Engineer: How does a binder grip a patch of strands and loops where greasy methionine, valine and proline side chains lie among charged ones? The target is a carbonic anhydrase/acetyltransferase from Spirochaetia.

Target sequence: MIYRFHDRLPDIAPDVFIAQSADVIGRVKIGAGSGIWFGCLIRGDVDEITIGERTNIQDLSIVHVTGGKYPTIIGDDCTLGHRVTVHGARLKNHAFLGIGSTVMDDCEIGEFAMLAAGSLLPPGKSIPDGMLAMGSPAKVIRPISDAEREMILRIPQTYARLAQEYRNAELVQPVQR

Starting 77-residue minibinder: QSVRDLANELQDLVDSGASKEDIQAAYDKVSKAALEAVKNGEEPPTEDDLEDGETLVQAMFIDEDGDKYMFALIVKN

The two are predicted to dock like this:
Amino acid sequence: MIYRFHDRLPDIAPDVFIAQSADVIGRVKIGAGSGIWFGCLIRGDVDEITIGERTNIQDLSIVHVTGGKYPTIIGDDCTLGHRVTVHGARLKNHAFLGIGSTVMDDCEIGEFAMLAAGSLLPPGKSIPDGMLAMGSPAKVIRPISDAEREMILRIPQTYARLAQEYRNAELVQPVQR
Amino acid sequence: QSVRDLANELQDLVDSGASKEDIQAAYDKVSKAALEAVKNGEEPPTEDDLEDGETLVQAMFIDEDGDKYMFALIVKN
């Protein structure tokens, strides 16, 4: 569902996929080609959320903010894996968050930076451009590999194409059971 | 040099803002030592081996034949 919160309505580009079970509330901007997958909660109530172009926010992910201190700003061509939490943080273009990871207030995820699956980035921490962090609490361990860079480039394209299939009523239809 | 000592050296380079080349070289030493430990039948560290200010990182290492091995690293916070 897409919700107004007070006088603030989400500003969503026309081609964006929003799954029917996803909730997008209030002060949220979503750029062209992006997808918000099933069961996601994008809640821009007490501060703003900006999501760039061709960014995929995969199933059951949560994006929230800390009112008056930490908005959430997610760039272009980002990937948030399944069941990711981003709270009051900034993700530069091509940031990659692995399945089940958590990014807390005042964090920054650099361009082509990667947080490994299941990892937690504590408040105020950063992952430099092109670096991989892992663990809970996460530590920067190495540069991303060439294969990881190729994956970071490919996944937004794959999800953008799949999102357009889900928007096509001839391909994806609810059934009465 | 132990996997633990090498992992600490890697983290010191990361924390000091070393170049990606130096960090990669330090990581390659960790990877080599971890693969040797696994192949020698060493048990990976567990949470019981942590000292104050340390964390356990589960990682996958790939040998020259493309075979994959899991091993744990102890890394300073």

Analyst: It has to cover the nonpolar surface without stranding polar groups. All structures and binding outcomes here are predictions from modelled complexes, not measurements. Every swap is in the binder and is made on the template, the best design so far. Residues numbered above 77 are the target's.

Engineer: Is V14L with T55P and V57L likely to harm binding?

Analyst: Yes, likely very harmful. In the template, V14 on helix 1 meets the target's V140, while T55 and V57 on strand 1 meet P137 and M134. The new design has no reliable pose. Proline may distort the strand, but the swaps cannot be separated.

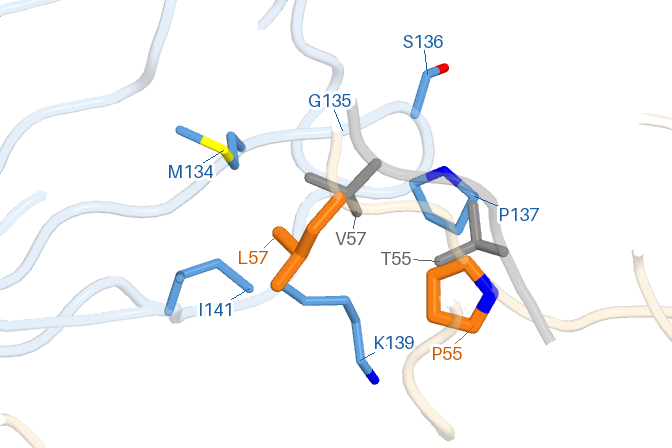
V57L and T55P are overlaid on the template's pose near target M134 and P137, with old side chains gray, new ones orange and target residues blue. Dashes in these pictures mark polar contacts in a single prediction; some don't hold up in repeat predictions, and the text doesn't count them.

Engineer: Is L10F expected to increase affinity?

Analyst: No, a large decrease is expected. L10 on helix 1 rests against the target's I141, and with phenylalanine the binder finds no convincing position. Both are hydrophobic, so the trouble may be the ring's shape.

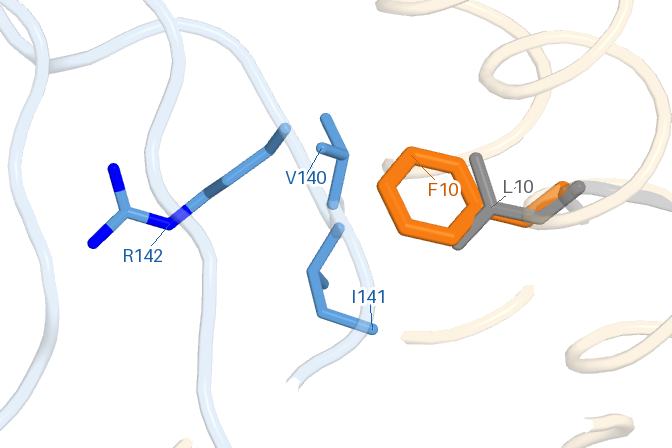
L10F is laid onto the template's pose beside target V140, I141 and R142.

Engineer: What is your verdict on I23Q?

Analyst: Unfavourable; predicted binding falls sharply. I23 on helix 2 lies against the target's M131, and glutamine leaves the docking uncertain. A polar amide probably makes a poor partner for methionine.

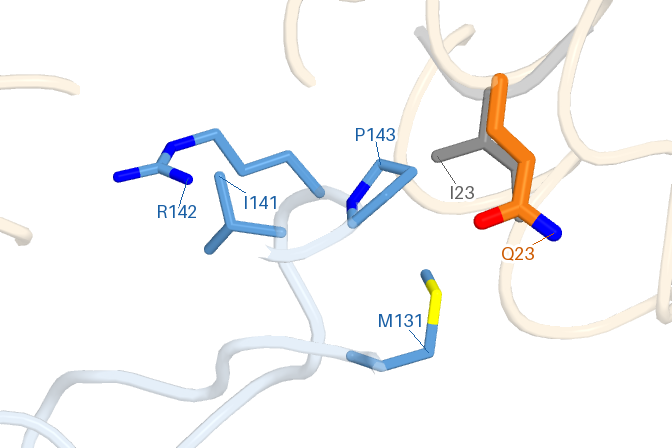
I23Q is overlaid on the template's pose near target M131 and P143.

Engineer: Does L10P weaken or strengthen the grip?

Analyst: It is predicted to weaken it greatly, and no dependable complex emerges. Proline lacks a backbone NH and leucine's reach, so it could both disturb helix 1 and uncover the target's I141.

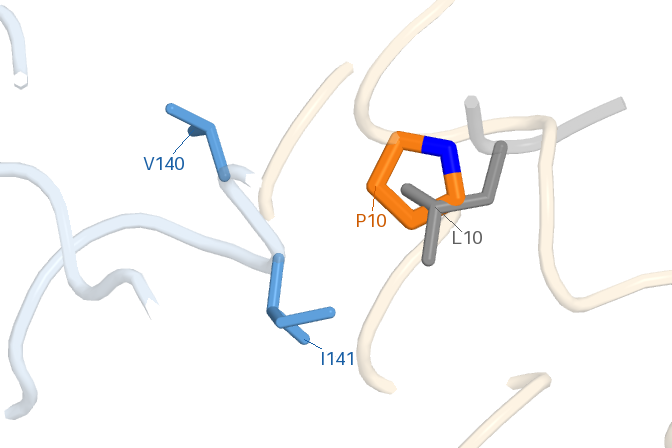
L10P is shown with target V140 and I141.

Engineer: Consider K20M, Q24E and V57A. Do they raise, lower or preserve binding?

Analyst: They lower predicted binding steeply. On helix 2, K20 hydrogen-bonds to the target's D129 backbone and leans on M131 and P143, while Q24 also meets P143. Methionine cannot donate that bond, and alanine offers M134 less surface, but without a trustworthy pose the cause stays open.

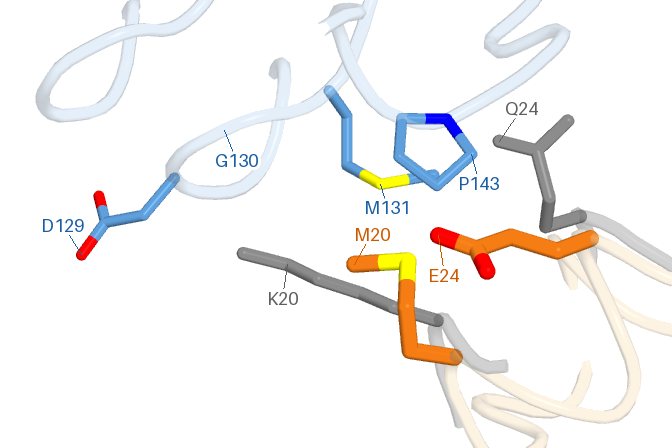
K20M and Q24E are placed on the template's pose near target D129, M131 and P143.

Engineer: Is V57I likely to be harmful?

Analyst: No, likely beneficial, and this design becomes the template. I57 keeps strand 1's contact with the target's M134 and also reaches K139. Elsewhere, the binder's Q11 gains a hydrogen bond to the V140 backbone. Isoleucine keeps valine's strand-friendly branching and adds a carbon, which plausibly fills spare room.

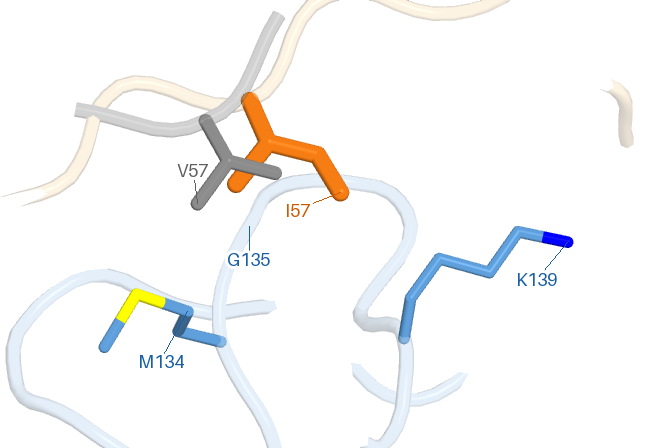
V57I is shown with target M134, G135 and K139.

Engineer: Is K76W expected to increase affinity?

Analyst: No, a large drop is expected. K76 on strand 2 only grazes the target's K139, yet tryptophan leaves no credible binding mode. So faint a contact does not explain the loss.

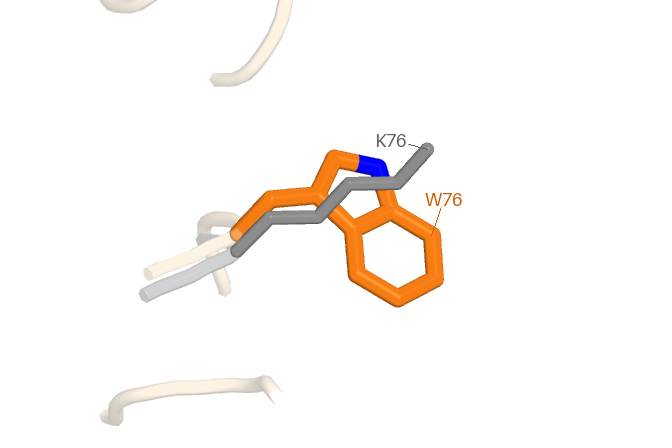
K76W is shown with no target residue close enough to draw.

Engineer: What verdict would you give L10Y, I57K and Q58M?

Analyst: Strongly unfavourable for predicted binding, with the pose unresolved. L10 and I57 cover the target's I141, M134 and K139, while Q58 on strand 1 just brushes M134. Tyrosine might crowd I141 and lysine might repel K139, though neither effect is isolated here.

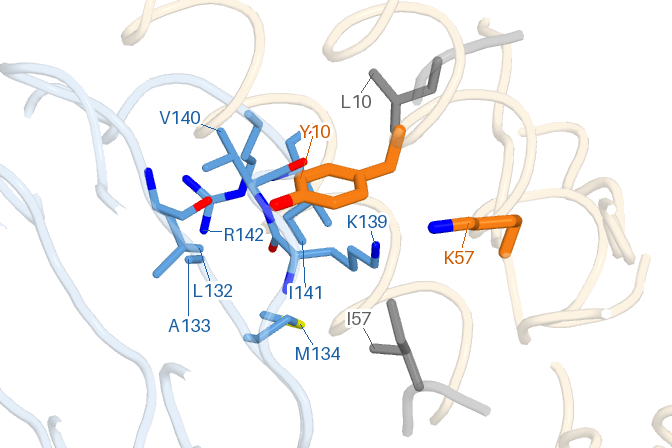
I57K and L10Y are overlaid on the template's pose near target M134, K139 and I141.

Engineer: Do V14I, T55D and A59S weaken or strengthen the grip?

Analyst: They weaken the modelled grip severely, and the binder's placement becomes unclear. V14 and T55 sit against the target's V140 and P137, and A59 on strand 1 skims M134. A charge beside P137 could be costly, but any of the three may be responsible.

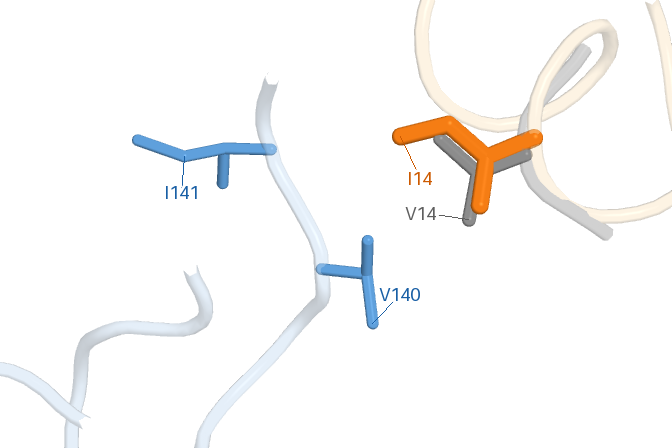
V14I is shown with target V140 and I141.

Engineer: Consider K20D, I57V and K76E. Does binding rise, fall or hold?

Analyst: It is predicted to fall a long way, with no settled pose. Aspartate cannot replace K20's bond to the target's D129 backbone and may repel that acidic residue. I57V undoes the earlier gain, and K76E reverses a charge near K139. Their individual shares are unknown.

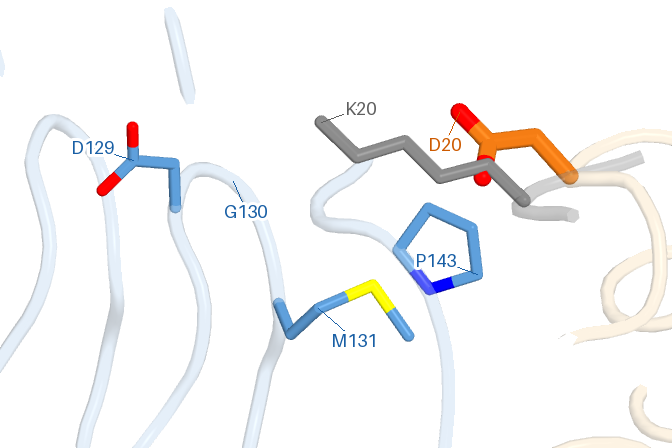
K20D is shown with target D129, G130, M131 and P143.

Engineer: Is V75A likely to harm binding?

Analyst: Yes, likely harmful, so the template stays. V75 on strand 2 lightly touches the template's neighbouring target residue, K139, whereas alanine holds no steady contact. The binder's K76 gains a backbone hydrogen bond to K139, so the contacts only partly explain the decline.

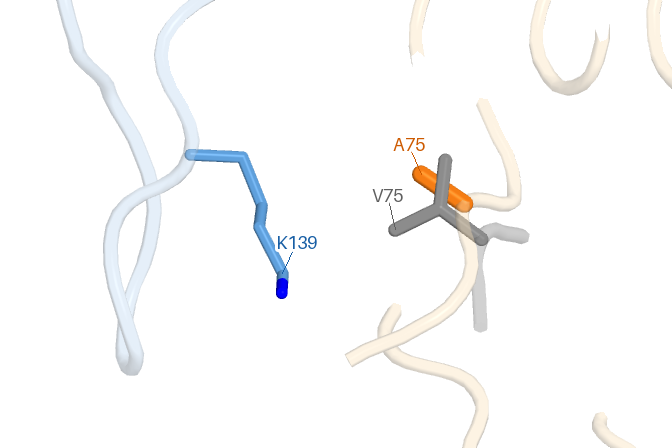
V75A is shown with target K139.

Engineer: Is I23L expected to increase affinity?

Analyst: No, a steep decrease is expected. I23's contact with the target's M131 gives way to an uncertain pose. Leucine is just as greasy but branches further out, so this result and I23Q together suggest that isoleucine's shape matters.

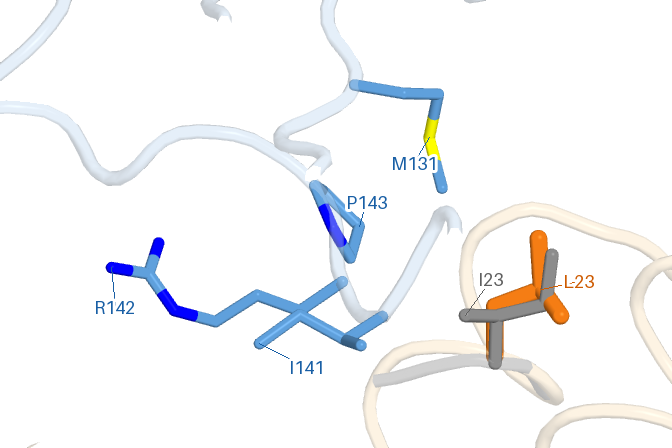
I23L is laid onto the template's pose near target M131 and I141.

Engineer: What is the verdict on L10Y alone?

Analyst: Unfavourable; computed binding drops heavily, with no reliable docking. As with phenylalanine, a ring seems not to fit where leucine meets the target's I141. This swap could by itself account for the loss seen alongside I57K and Q58M.

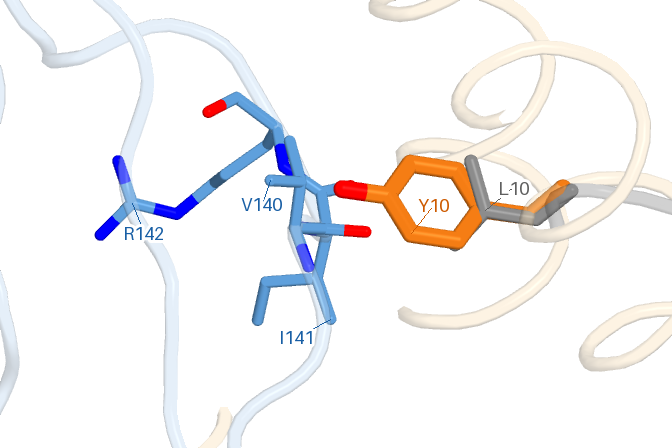
L10Y is overlaid on the template's pose beside target V140, I141 and R142.

Engineer: Do Q11Y, T55Y and V75A weaken or strengthen the grip?

Analyst: They are predicted to strengthen it greatly, and all three join I57 in the template. Y55 keeps the contact with the target's P137, adds S136 and hydrogen-bonds to the P137 backbone. Y11 on helix 1 stays against K139 but loses glutamine's bond to V140. A75 now rests on K139, the binder's K76 forms a backbone hydrogen bond to it, and I57 extends to G135.

Tyrosine offers a flat face suited to a proline ring or a lysine's hydrocarbon stem. Since V75A alone is unfavourable, one or both tyrosines probably drive the gain, but neither is tested separately.

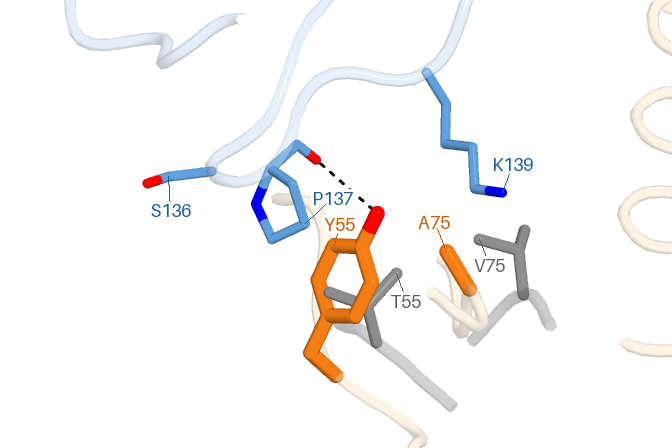
T55Y and V75A are shown with target S136, P137 and K139.

Engineer: Consider L10F on this template. Does it raise, lower or preserve binding?

Analyst: It lowers predicted binding drastically again. Replacing the leucine against the target's I141 leaves no convincing complex, so the added contacts elsewhere apparently cannot make up for a ring here.

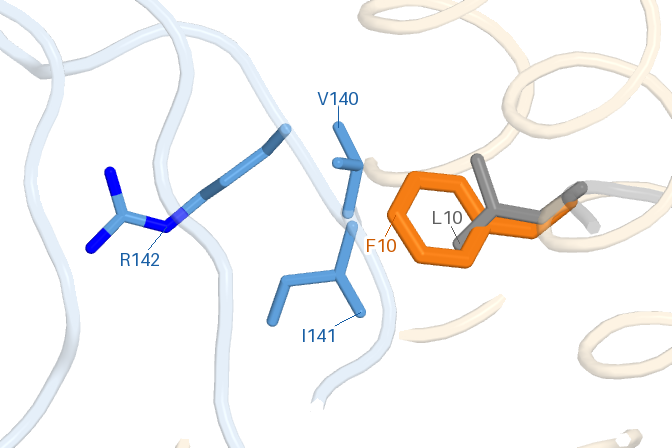
L10F is placed on the template's pose near target V140, I141 and R142.

Engineer: Are L10K, I23N and Y55I likely to be harmful?

Analyst: Yes, likely very harmful, and the pose is undefined. Charged and polar groups replace the hydrocarbons facing the target's I141 and M131, while isoleucine lacks Y55's ring and hydroxyl beside P137. Each is a plausible cause.

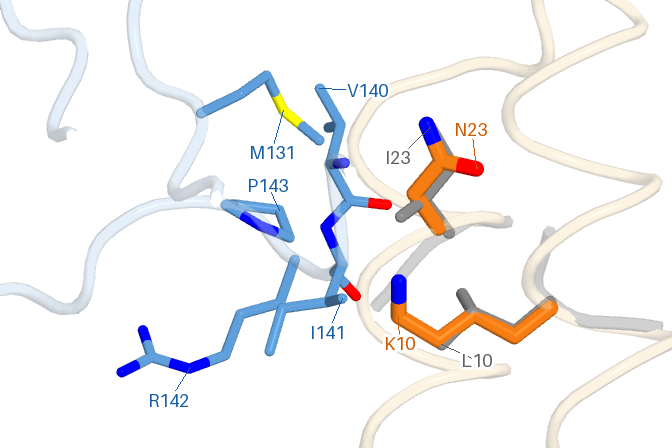
I23N and L10K are overlaid on the template's pose near target M131 and I141.

Engineer: Are A59K, A75F and K76R expected to increase affinity?

Analyst: No, a large decrease is expected. In the template, A59 hardly reaches the target's M134, while A75 and K76 engage K139. All three swaps add bulk, so crowding is possible, but there is no dependable pose to confirm it.

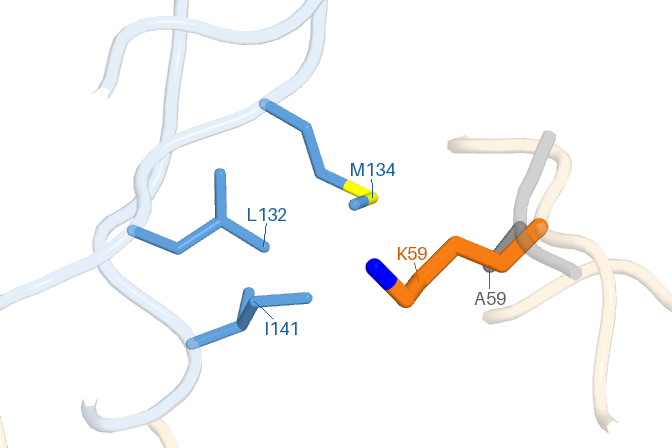
A59K is laid onto the template's pose near target L132, M134 and I141.

Engineer: Which design comes out best?

Analyst: The one carrying Q11Y, T55Y, V57I and V75A. It is predicted to bind far better than the start, with a confidently modelled interface.

Final sequence: QSVRDLANELYDLVDSGASKEDIQAAYDKVSKAALEAVKNGEEPPTEDDLEDGEYLIQAMFIDEDGDKYMFALIAKN

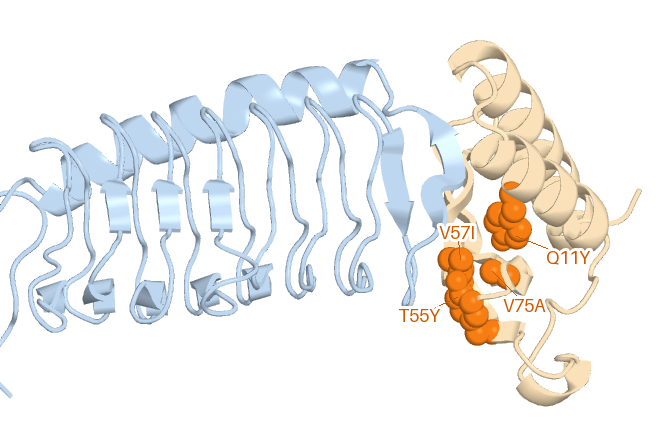
The final complex shows the target in pale blue and the binder in pale orange, with the Q11Y, T55Y, V57I and V75A side chains as orange spheres.

Engineer: What does this target want from a binder?

Analyst: The predictions favour closely fitted aliphatic side chains against the target's strands: leucine at binder position 10 on I141, isoleucine at 23 on M131, and isoleucine at 57 on M134. They also favour tyrosines at 11 and 55, facing K139 and the P137 loop, as a set with alanine at 75.

The best design retains V14 against V140, K20 donating a hydrogen bond to the D129 backbone, Q24 against P143, and Y27 over I141 and R142, though none of these is probed alone. K76 adds a backbone hydrogen bond to K139.

The predictions argue against aromatic rings or proline at 10, glutamine or even leucine at 23, tryptophan at 76, and alanine at 75 by itself. New charges facing the nonpolar patch also look unfavourable, although that evidence comes only from combined swaps.